Designing a nanobody against the thioesterase YbgC

The site on YbgC, an acyl-CoA thioester hydrolase from Gammaproteobacteria, posed a problem of mixed chemistry. Its β-strands displayed aromatic and aliphatic side chains among glutamates and lysines, with loops and helices at the margins. A binder had to cover the nonpolar patches without stranding the charges beside them.

Target sequence: MPESLAEFRLPIRVYVEDTDAGGIVFYANYLKYMERARTELMRSLGFDKPALFDDMQFVVSQVSLKYHSPAILDDQISVTAVLSKASRVTFEMTQHVFRGDELLVEGWVKVACINSTSKRPQGMPKPMFNALTENFNQQA

Starting nanobody: QVQLVESGGGLVQAEGSLRLSCLVSGDIFSDYPLGWYRQAPGKQREFVARISSFGFPYYADSVRGRFTISKDNSKKTLYLQMGSLQPEDTAVYYCRLYSRRGYWGQGTQVTVSS

This is the structural model for those sequences.
């Protein structure tokens, strides 16, 4: 169920494998949820990873998380992925984890676009960049 | 006790501009995302814009390119600069702090005349 028509959200059920002995999601697993959300955002834009990234890969270079409240076993959470800043060779996303309207985790991530072989910066294909930035508000 | 107080609403002609402010009492201003919502008569409250606690904005499609959300941590104030206003932007505008409890302001009326 979308929380906002303009905001990409990935619904996730919290399973036992995601939790620690106290029944809450282990803090590092939010990074996995956020990665899935970014992957599914790209898929929704028409860019499947194996078919579209032959000579390019995305590498997370920085991440920052703020943990406000834990998700627990069997929660239905939604994980957002919203573009915050972009160039042809990097992009930054704000990602939130919600349980209903309650904000559980806030994240920021910076992703570099690199050539898969040389490992040097490489610009996104123009169609991918255009699709990613179509609904994005660029900073002044 | 956290309170959010909107101001800056009013009557404006189409294609005009208006700046809304939301003053937040309490020390948690910088810790959470902040946002603006609006509700037109007979409609459900809808999302307008949000700014992350890291300072990054996000906009509904209907306002992207026309509205700018910003904040001033030292003044504990959230802003919405509204440009190129149209009659369909007429609504009561509410600010929101995305804490666990979820605080809302009382709203400020914006009316755009054609």
């Amino acid at each position: 169920m979308p929380e906002s028509l303009a905001e990409f959200r990935l619904p996730i059920r919290v399973y036992v494998e995601d939790t620690d002995a106290g029944g809450i999601v282990f803090y590092a697993n939010y990074l996995k949820y956020m990665e899935r959300a970014r992957t599914e955002l790209m898929r929704s834009l028409g860019f499947d990873k194996p078919a579209l990234f032959d000579d390019m890969q995305f590498v997370v270079s920085q991440v920052s998380l703020k943990y406000h409240s834990p998700a627990i076993l069997d929660d239905q959470i939604s994980v957002t992925a919203v573009l915050s800043k972009a160039s042809r060779v990097t992009f930054e996303m704000t990602q939130h984890v919600f349980r209903g309207d309650e904000l559980l985790v806030e994240g920021w991530v910076k992703v570099a676009c690199i050539n898969s072989t040389s490992k040097r910066p490489q610009g996104m294909p123009k169609p991918m960049f255009n699709a990613l930035t179509e609904n994005f508000n660029q900073q002044a | 006790q956290v309170q959010l107080v909107e101001s800056g609403g009013g009557l404006v002609q189409a294609e005009g501009s208006l700046r809304l402010s939301c003053l937040v009492s309490g020390d948690i201003f910088s810790d959470y995302p902040l946002g603006w919502y609006r509700q037109a008569p007979g409609k459900q409250r809808e999302f307008v814009a949000r700014i992350s606690s890291f300072g990054f904005p996000y906009y509904a499609d209907s306002v992207r390119g026309r509205f700018t959300i910003s904040k001033d941590n030292s003044k504990k104030t959230l802003y919405l600069q509204m440009g190129s206003l149209q009659p369909e932007d007429t609504a009561v505008y509410y600010c929101r702090l995305y804490s666990r409890r979820g605080y809302w302001g009382q709203g400020t009326q914006v009316t755009v005349s054609s």

Residues are numbered sequentially along each chain, not by an antibody convention. All structures were computed, and each change in binding reflects how a structure prediction model rated the variant's interface, not a measurement. Each step mutated the baseline, the best nanobody up to that point, and was compared with it.

1. Mutating aspartate 31 to glycine in CDR1 gave a much poorer predicted binder. Asp31 had only grazed target Lys66 and His68, yet without it the model could not place the nanobody reliably. Glycine removed a negative charge near a lysine and allowed more backbone freedom, and either might have mattered. The starting design remained the baseline.

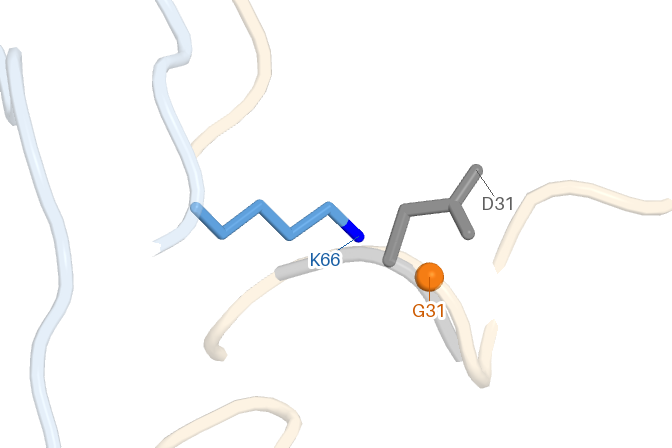
Aspartate 31 to glycine beside target Lys66, with old side chains gray, new ones orange and target residues blue in the close-ups. These views use one predicted model apiece and draw its polar contacts as dashes; the text goes by what most predictions agree on, which may be fewer bonds.

2. With serine 52 to tyrosine and phenylalanine 56 to valine, both in CDR2, computed binding went down sharply. Ser52 had lightly touched target Thr94 and Glu106, while Phe56 had rested on target Ser84 and Trp108. The variant had no dependable docking arrangement. Crowding at 52 and lost aromatic packing at 56 were both plausible causes, and the pair was dropped.

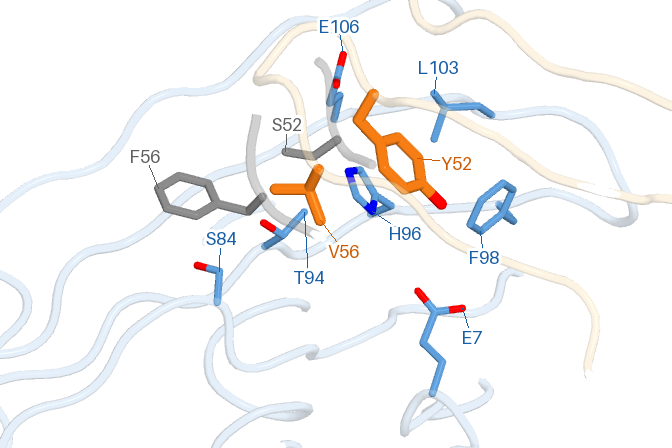
Serine 52 to tyrosine and phenylalanine 56 to valine, with target Ser84, Thr94, His96 and Glu106.

3. Serine 53 to tyrosine and phenylalanine 56 to glutamine made the modelled interaction far weaker. In CDR2, Ser53 had hydrogen-bonded to target Lys66 and Glu106, engaging the glutamate through its backbone as well. Tyrosine would carry its hydroxyl much farther out, and glutamine would put a polar amide where a ring had met target Trp108. No convincing complex emerged, neither mutation could be blamed alone, and the baseline stood.

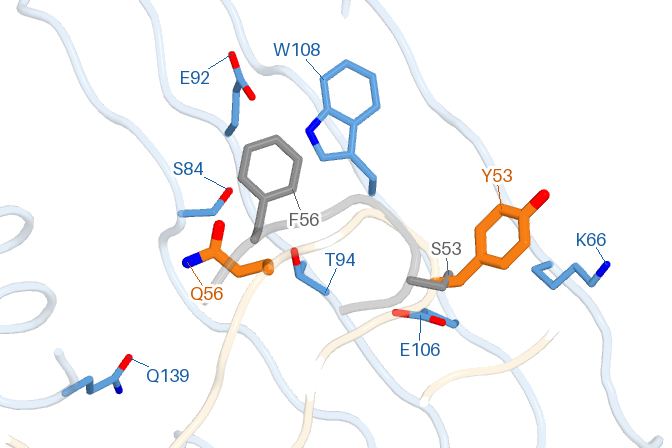
Serine 53 to tyrosine and phenylalanine 56 to glutamine, with target Lys66, Ser84, Glu106 and Trp108.

4. Proline 33 to tryptophan produced a far poorer predicted binder and was discarded. This CDR1 proline had nestled against His96, Leu103 and Glu106 on the target's strands, whereas the variant's position was uncertain. Proline is compact and restrains the backbone, so the large indole may have sacrificed both the fit and the loop's shape.

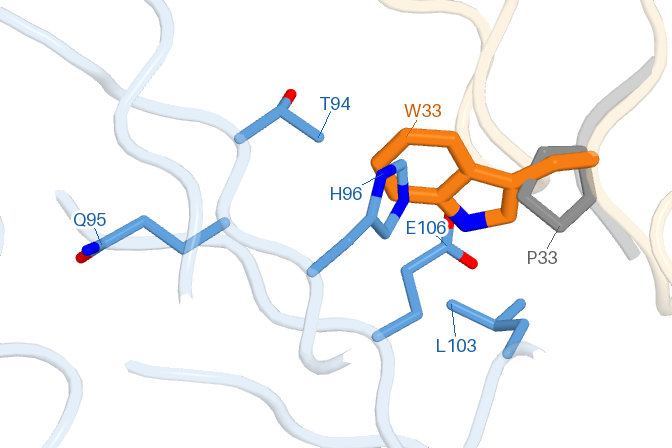
Proline 33 to tryptophan, laid onto the earlier design's pose, with target His96, Leu103 and Glu106.

5. Computed binding went down steeply on mutating phenylalanine 54 to isoleucine. From CDR2, the ring had spread across target Ser64, Lys66, Glu106, Gly107 and Trp108. Isoleucine was still hydrophobic, but the model found no secure placement for the variant. A shorter side chain, branched near the backbone, perhaps had the wrong reach or shape. Phe54 stayed in the baseline.

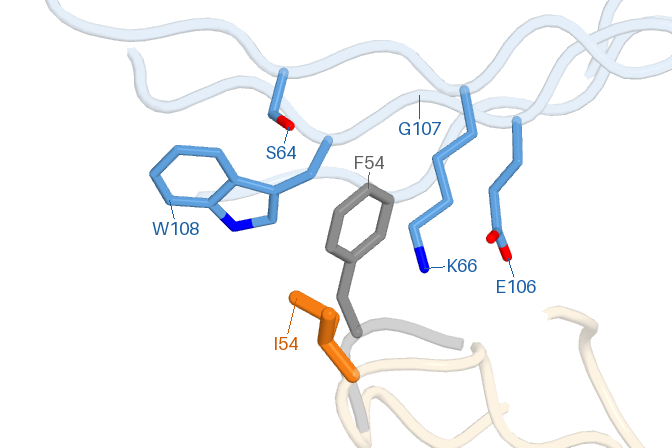
Phenylalanine 54 to isoleucine, laid onto the earlier design's pose, with target Ser64, Lys66, Glu106, Gly107 and Trp108.

6. Combining tyrosine 32 to glutamate with serine 52 to threonine left the modelled interaction much weaker. Tyr32 in CDR1 had leaned on His68 in a target loop, and Ser52 had brushed target Thr94 and Glu106. One mutation exchanged a ring for a charge, and the other added a methyl group close to the strands. With no trustworthy structure, their effects could not be separated, and neither was kept.

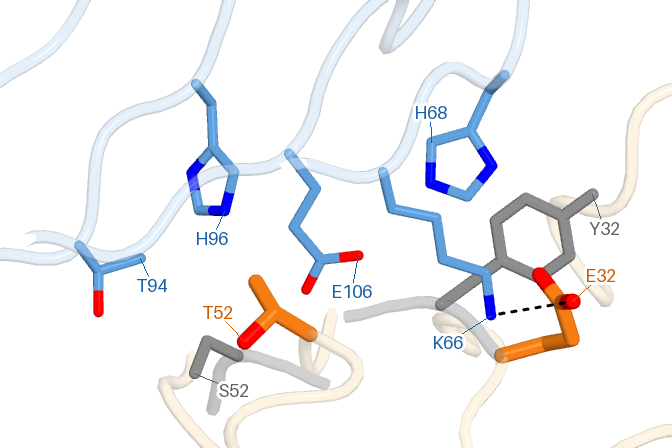
Tyrosine 32 to glutamate and serine 52 to threonine, with target His68, Thr94 and Glu106.

7. Tyrosine 58 to isoleucine gave a better predicted binder. In CDR2, Tyr58 had packed against target Ala6, Glu7 and Val82 and hydrogen-bonded to the Glu7 backbone. Isoleucine kept only Val82, a natural partner for an aliphatic group. Elsewhere, binder Phe47 reached target Ala6, and binder Arg50 gained packing and a hydrogen bond with target His96. Binder Tyr59 and Arg64 left target Asn137, and binder Arg100 stopped packing on target Glu102. The smaller residue may have let the nanobody settle differently. This variant became the baseline.

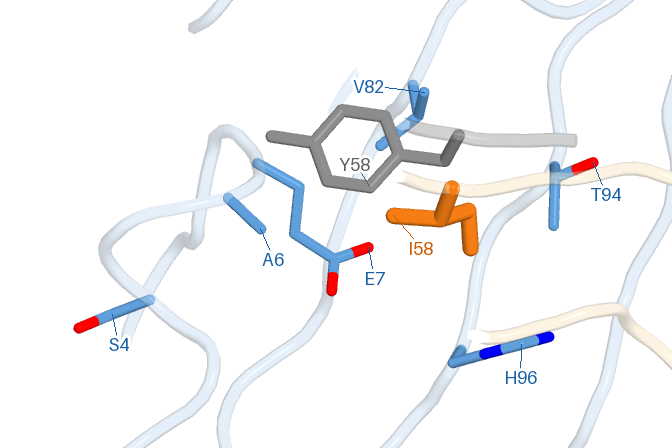
Tyrosine 58 to isoleucine, with target Ala6, Glu7, Val82 and His96.

8. Proline 33 to alanine, together with isoleucine 58 to serine, sent computed binding far down. Pro33 had been touching target Leu103 and Glu106, and Ile58 had covered target Val82. Both replacements offered less nonpolar surface, and alanine also released proline's hold on the backbone. Either could have accounted for the poorly determined complex. The Ile58 baseline was retained.

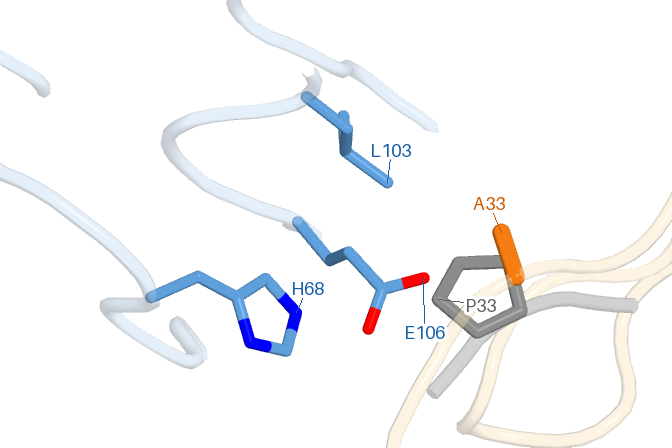
Proline 33 to alanine, with target His68, Leu103 and Glu106.

9. The nanobody carrying proline 33 to leucine and phenylalanine 56 to glycine was a much poorer predicted binder. Leucine put a larger, more mobile group where proline had met target Leu103 and Glu106. Glycine left no side chain to lie against target Ser84 and Trp108. The model settled on no reliable orientation, the loss could not be assigned to one position, and both mutations were set aside.

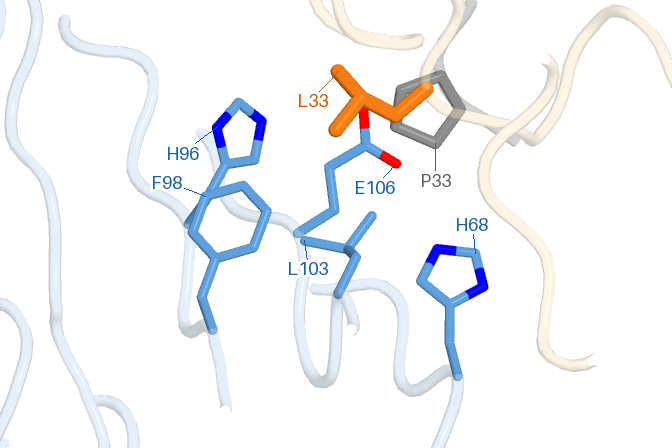
Proline 33 to leucine, with target His96, Leu103 and Glu106.

10. The modelled interaction got far weaker with serine 52 to tyrosine and phenylalanine 54 to aspartate. Ser52 had sat at the edge of contact with target Thr94, His96 and Glu106, while Phe54 had lain over target Ser64, Glu106 and Gly107. Tyrosine may have been too bulky, and aspartate risked repulsion from Glu106. The docking was too uncertain to confirm either idea, and the baseline was unchanged.

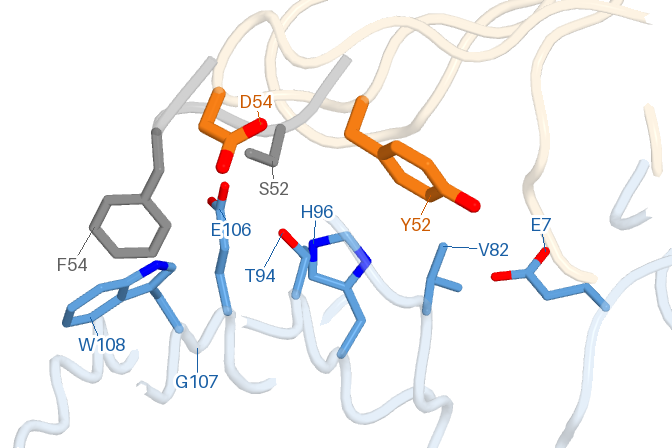
Serine 52 to tyrosine and phenylalanine 54 to aspartate, with target Thr94, His96, Glu106 and Trp108.

11. After phenylalanine 54 to valine and tyrosine 59 to phenylalanine, computed binding went down a long way. Phe54 had covered target Ser64, Glu106 and Gly107, and Tyr59 in CDR2 had packed against Gln139 on a target helix. No credible complex was found. Valine, short and branched like the isoleucine of step 5, was the likelier cause, although the missing hydroxyl at 59 was not tested alone. The pair was not carried forward.

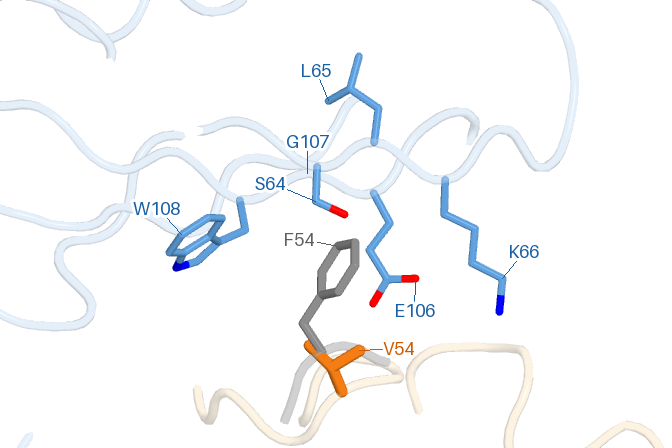
Phenylalanine 54 to valine, with target Ser64, Lys66, Glu106, Gly107 and Trp108.

12. Serine 30 to aspartate and isoleucine 58 to leucine yielded a much better predicted binder. In CDR1, Ser30 had scarcely reached target Lys66, whereas Asp30 hydrogen-bonded to it through its backbone. Leu58 kept target Val82 and recovered Ala6 and Glu7, possibly because leucine branches farther from the backbone. Binder Asp31 gained a backbone hydrogen bond to target His68, and framework Glu46 and Phe47 hydrogen-bonded to the backbone of target Met1. Some packing was lost, between binder Arg50 and target His96 and Phe98, and between binder Tyr98 and target Leu103. Neither mutation could take sole credit, and both entered the baseline.

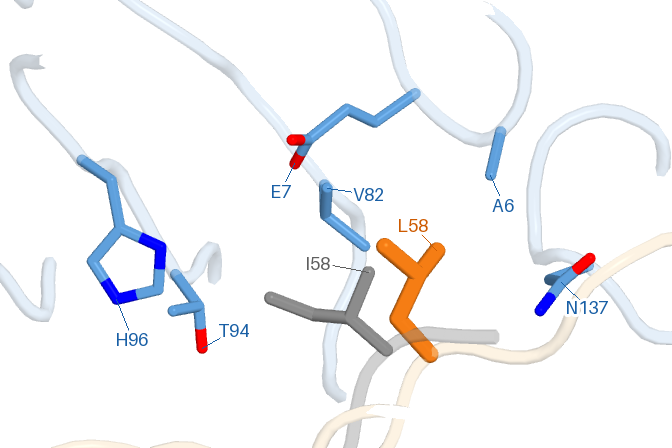
Isoleucine 58 to leucine, with target Ala6, Glu7 and Val82.

13. Phenylalanine 54 to tyrosine left computed binding about the same. The ring still packed against target Ser64, Lys66, Glu106 and Trp108, though no longer Gly107, and Tyr54 added hydrogen bonds to the side chain and backbone of Ser64. Binder Tyr98 regained target Leu103, while binder Asp30 lost its bond to target Lys66. New hydrogen bonds must compete with water, so they may have offered little net benefit. The baseline kept Phe54.

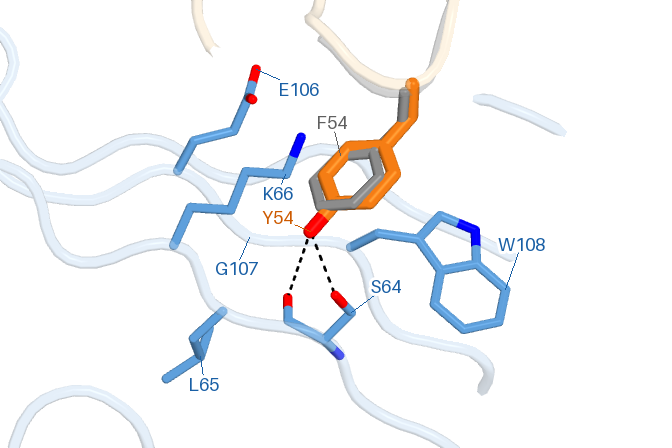
Phenylalanine 54 to tyrosine, with target Ser64, Lys66, Glu106 and Trp108.

14. With phenylalanine 54 to arginine, the modelled interaction got stronger. Of the ring's partners, target Ser64, Lys66, Glu106, Gly107 and Trp108, arginine kept only Trp108, while binder Tyr98 again packed against target Leu103. These contacts did not readily explain the gain. A flat, positive guanidinium can pair well with an indole and might have suited the acidic neighborhood, although no salt bridge appeared. Arg54 joined the baseline.

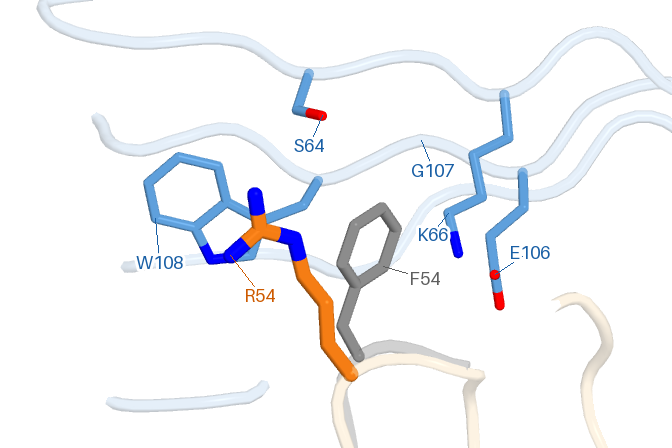
Phenylalanine 54 to arginine, with target Ser64, Lys66, Glu106 and Trp108.

15. The modelled interaction was essentially unchanged by tyrosine 59 to threonine. Packing against target Gln139 dwindled to a glancing touch, and binder Asp31 lost its backbone hydrogen bond to target His68. The ring at 59 therefore seemed to contribute little. With nothing gained, the baseline kept Tyr59.

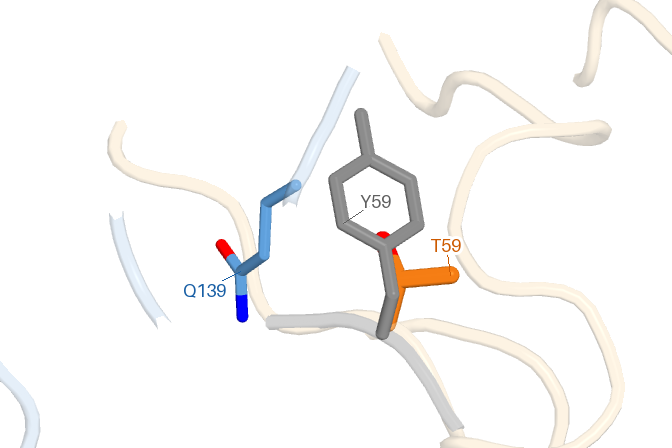
Tyrosine 59 to threonine, beside target Gln139.

16. Aspartate 31 to serine drove computed binding sharply down and was rejected. The backbone of Asp31 had hydrogen-bonded to target His68, but the variant could not be docked with confidence. Serine has the same backbone groups, so that bond alone did not explain the result. As in step 1, the carboxylate may have mattered, by attracting target Lys66 or by shaping CDR1.

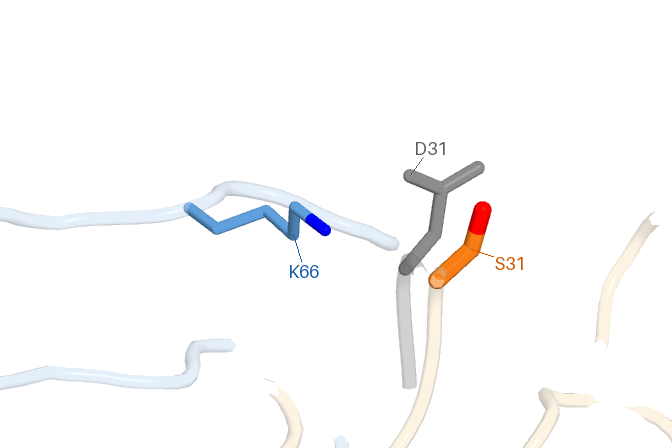
Aspartate 31 to serine, beside target Lys66.

17. Two CDR3 mutations, tyrosine 98 to glutamate and arginine 100 to tyrosine, made a far poorer predicted binder. Tyr98 had hydrogen-bonded to target Glu3 and packed against Glu3, Phe98 and Leu103, while Arg100 had hydrogen-bonded to target Ser69. The pair removed a positive charge and added a negative one facing an acidic, partly hydrophobic patch. That mismatch might have explained why no reliable complex emerged, but neither mutation was isolated. The baseline stood.

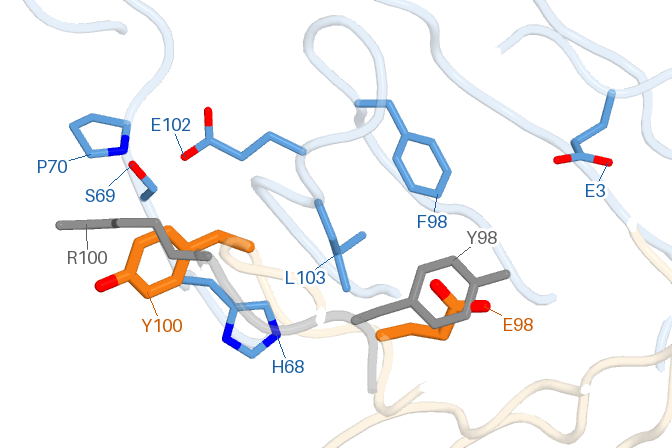
Tyrosine 98 to glutamate and arginine 100 to tyrosine, with target Glu3, Ser69, Phe98, Glu102 and Leu103.

18. On mutating aspartate 31 to glutamine, the modelled interaction became much weaker. Where the baseline had a backbone hydrogen bond from Asp31 to target His68, the variant had no well-defined placement. Glycine, serine and glutamine differed in size and polarity but all lacked the negative charge, which suggested a role for the carboxylate. Asp31 was retained.

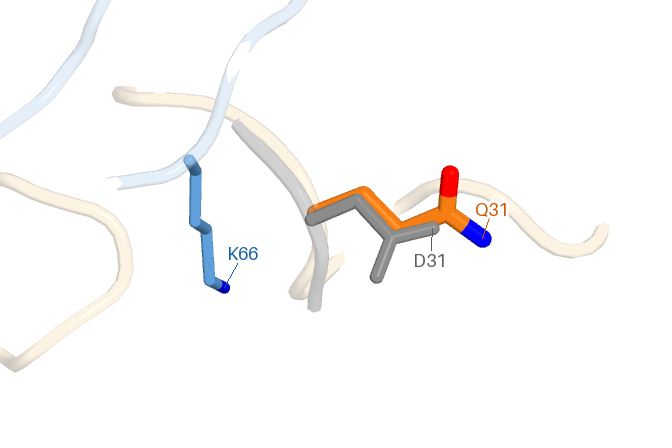
Aspartate 31 to glutamine, laid onto the earlier design's pose, beside target Lys66.

The best design overall came from step 14 and differed from the start by serine 30 to aspartate, phenylalanine 54 to arginine and tyrosine 58 to leucine. It was a far better predicted binder than the starting nanobody, with a confidently modelled interface.

Final nanobody: QVQLVESGGGLVQAEGSLRLSCLVSGDIFDDYPLGWYRQAPGKQREFVARISSRGFPLYADSVRGRFTISKDNSKKTLYLQMGSLQPEDTAVYYCRLYSRRGYWGQGTQVTVSS

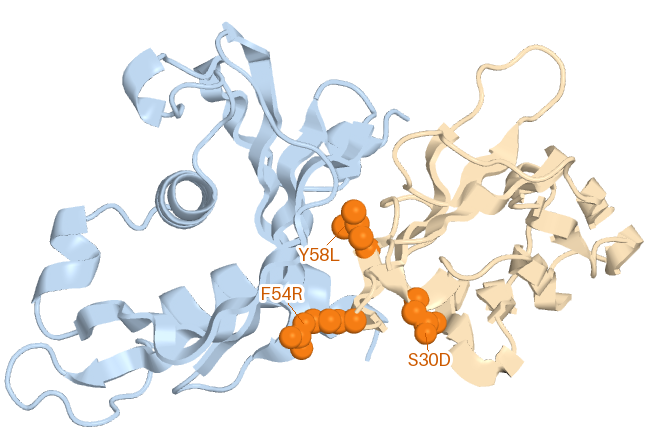
The whole final complex, with the target pale blue, the binder pale orange and the side chains that differ from the start as orange spheres.

In CDR1, the predictions favored aspartate at 31, near target Lys66 and His68, and compact proline at 33, against target Leu103 and Glu106. In CDR2, they favored a long side chain with a flat end at 54, near target Trp108, with arginine ahead of phenylalanine and tyrosine. At 58 they favored an aliphatic group against target Val82, and the best combination paired leucine there with Asp30. Position 59 tolerated threonine as well as tyrosine.

Other preferences were less certain, resting on paired mutations or on modelled contacts alone. They included small serines at 52 and 53, the latter bonded to target Lys66 and Glu106, and aromatic rings at 32, 56 and 98, against target His68, Trp108 and Phe98 respectively. Binder Arg50 and Arg96 formed salt bridges to target Glu3, and Arg50 also paired with Glu7 despite nearby target Arg9. The framework contributed hydrogen bonds from Tyr37 to target Glu3 and from Glu46 and Phe47 to target Met1.

The predictions argued against neutralizing position 31, putting a bulky ring at 33 or placing a short, branched residue at 54. More tentatively, they discouraged enlarging the CDR2 serines, stripping the ring from 56 and bringing negative charge toward the target's glutamates.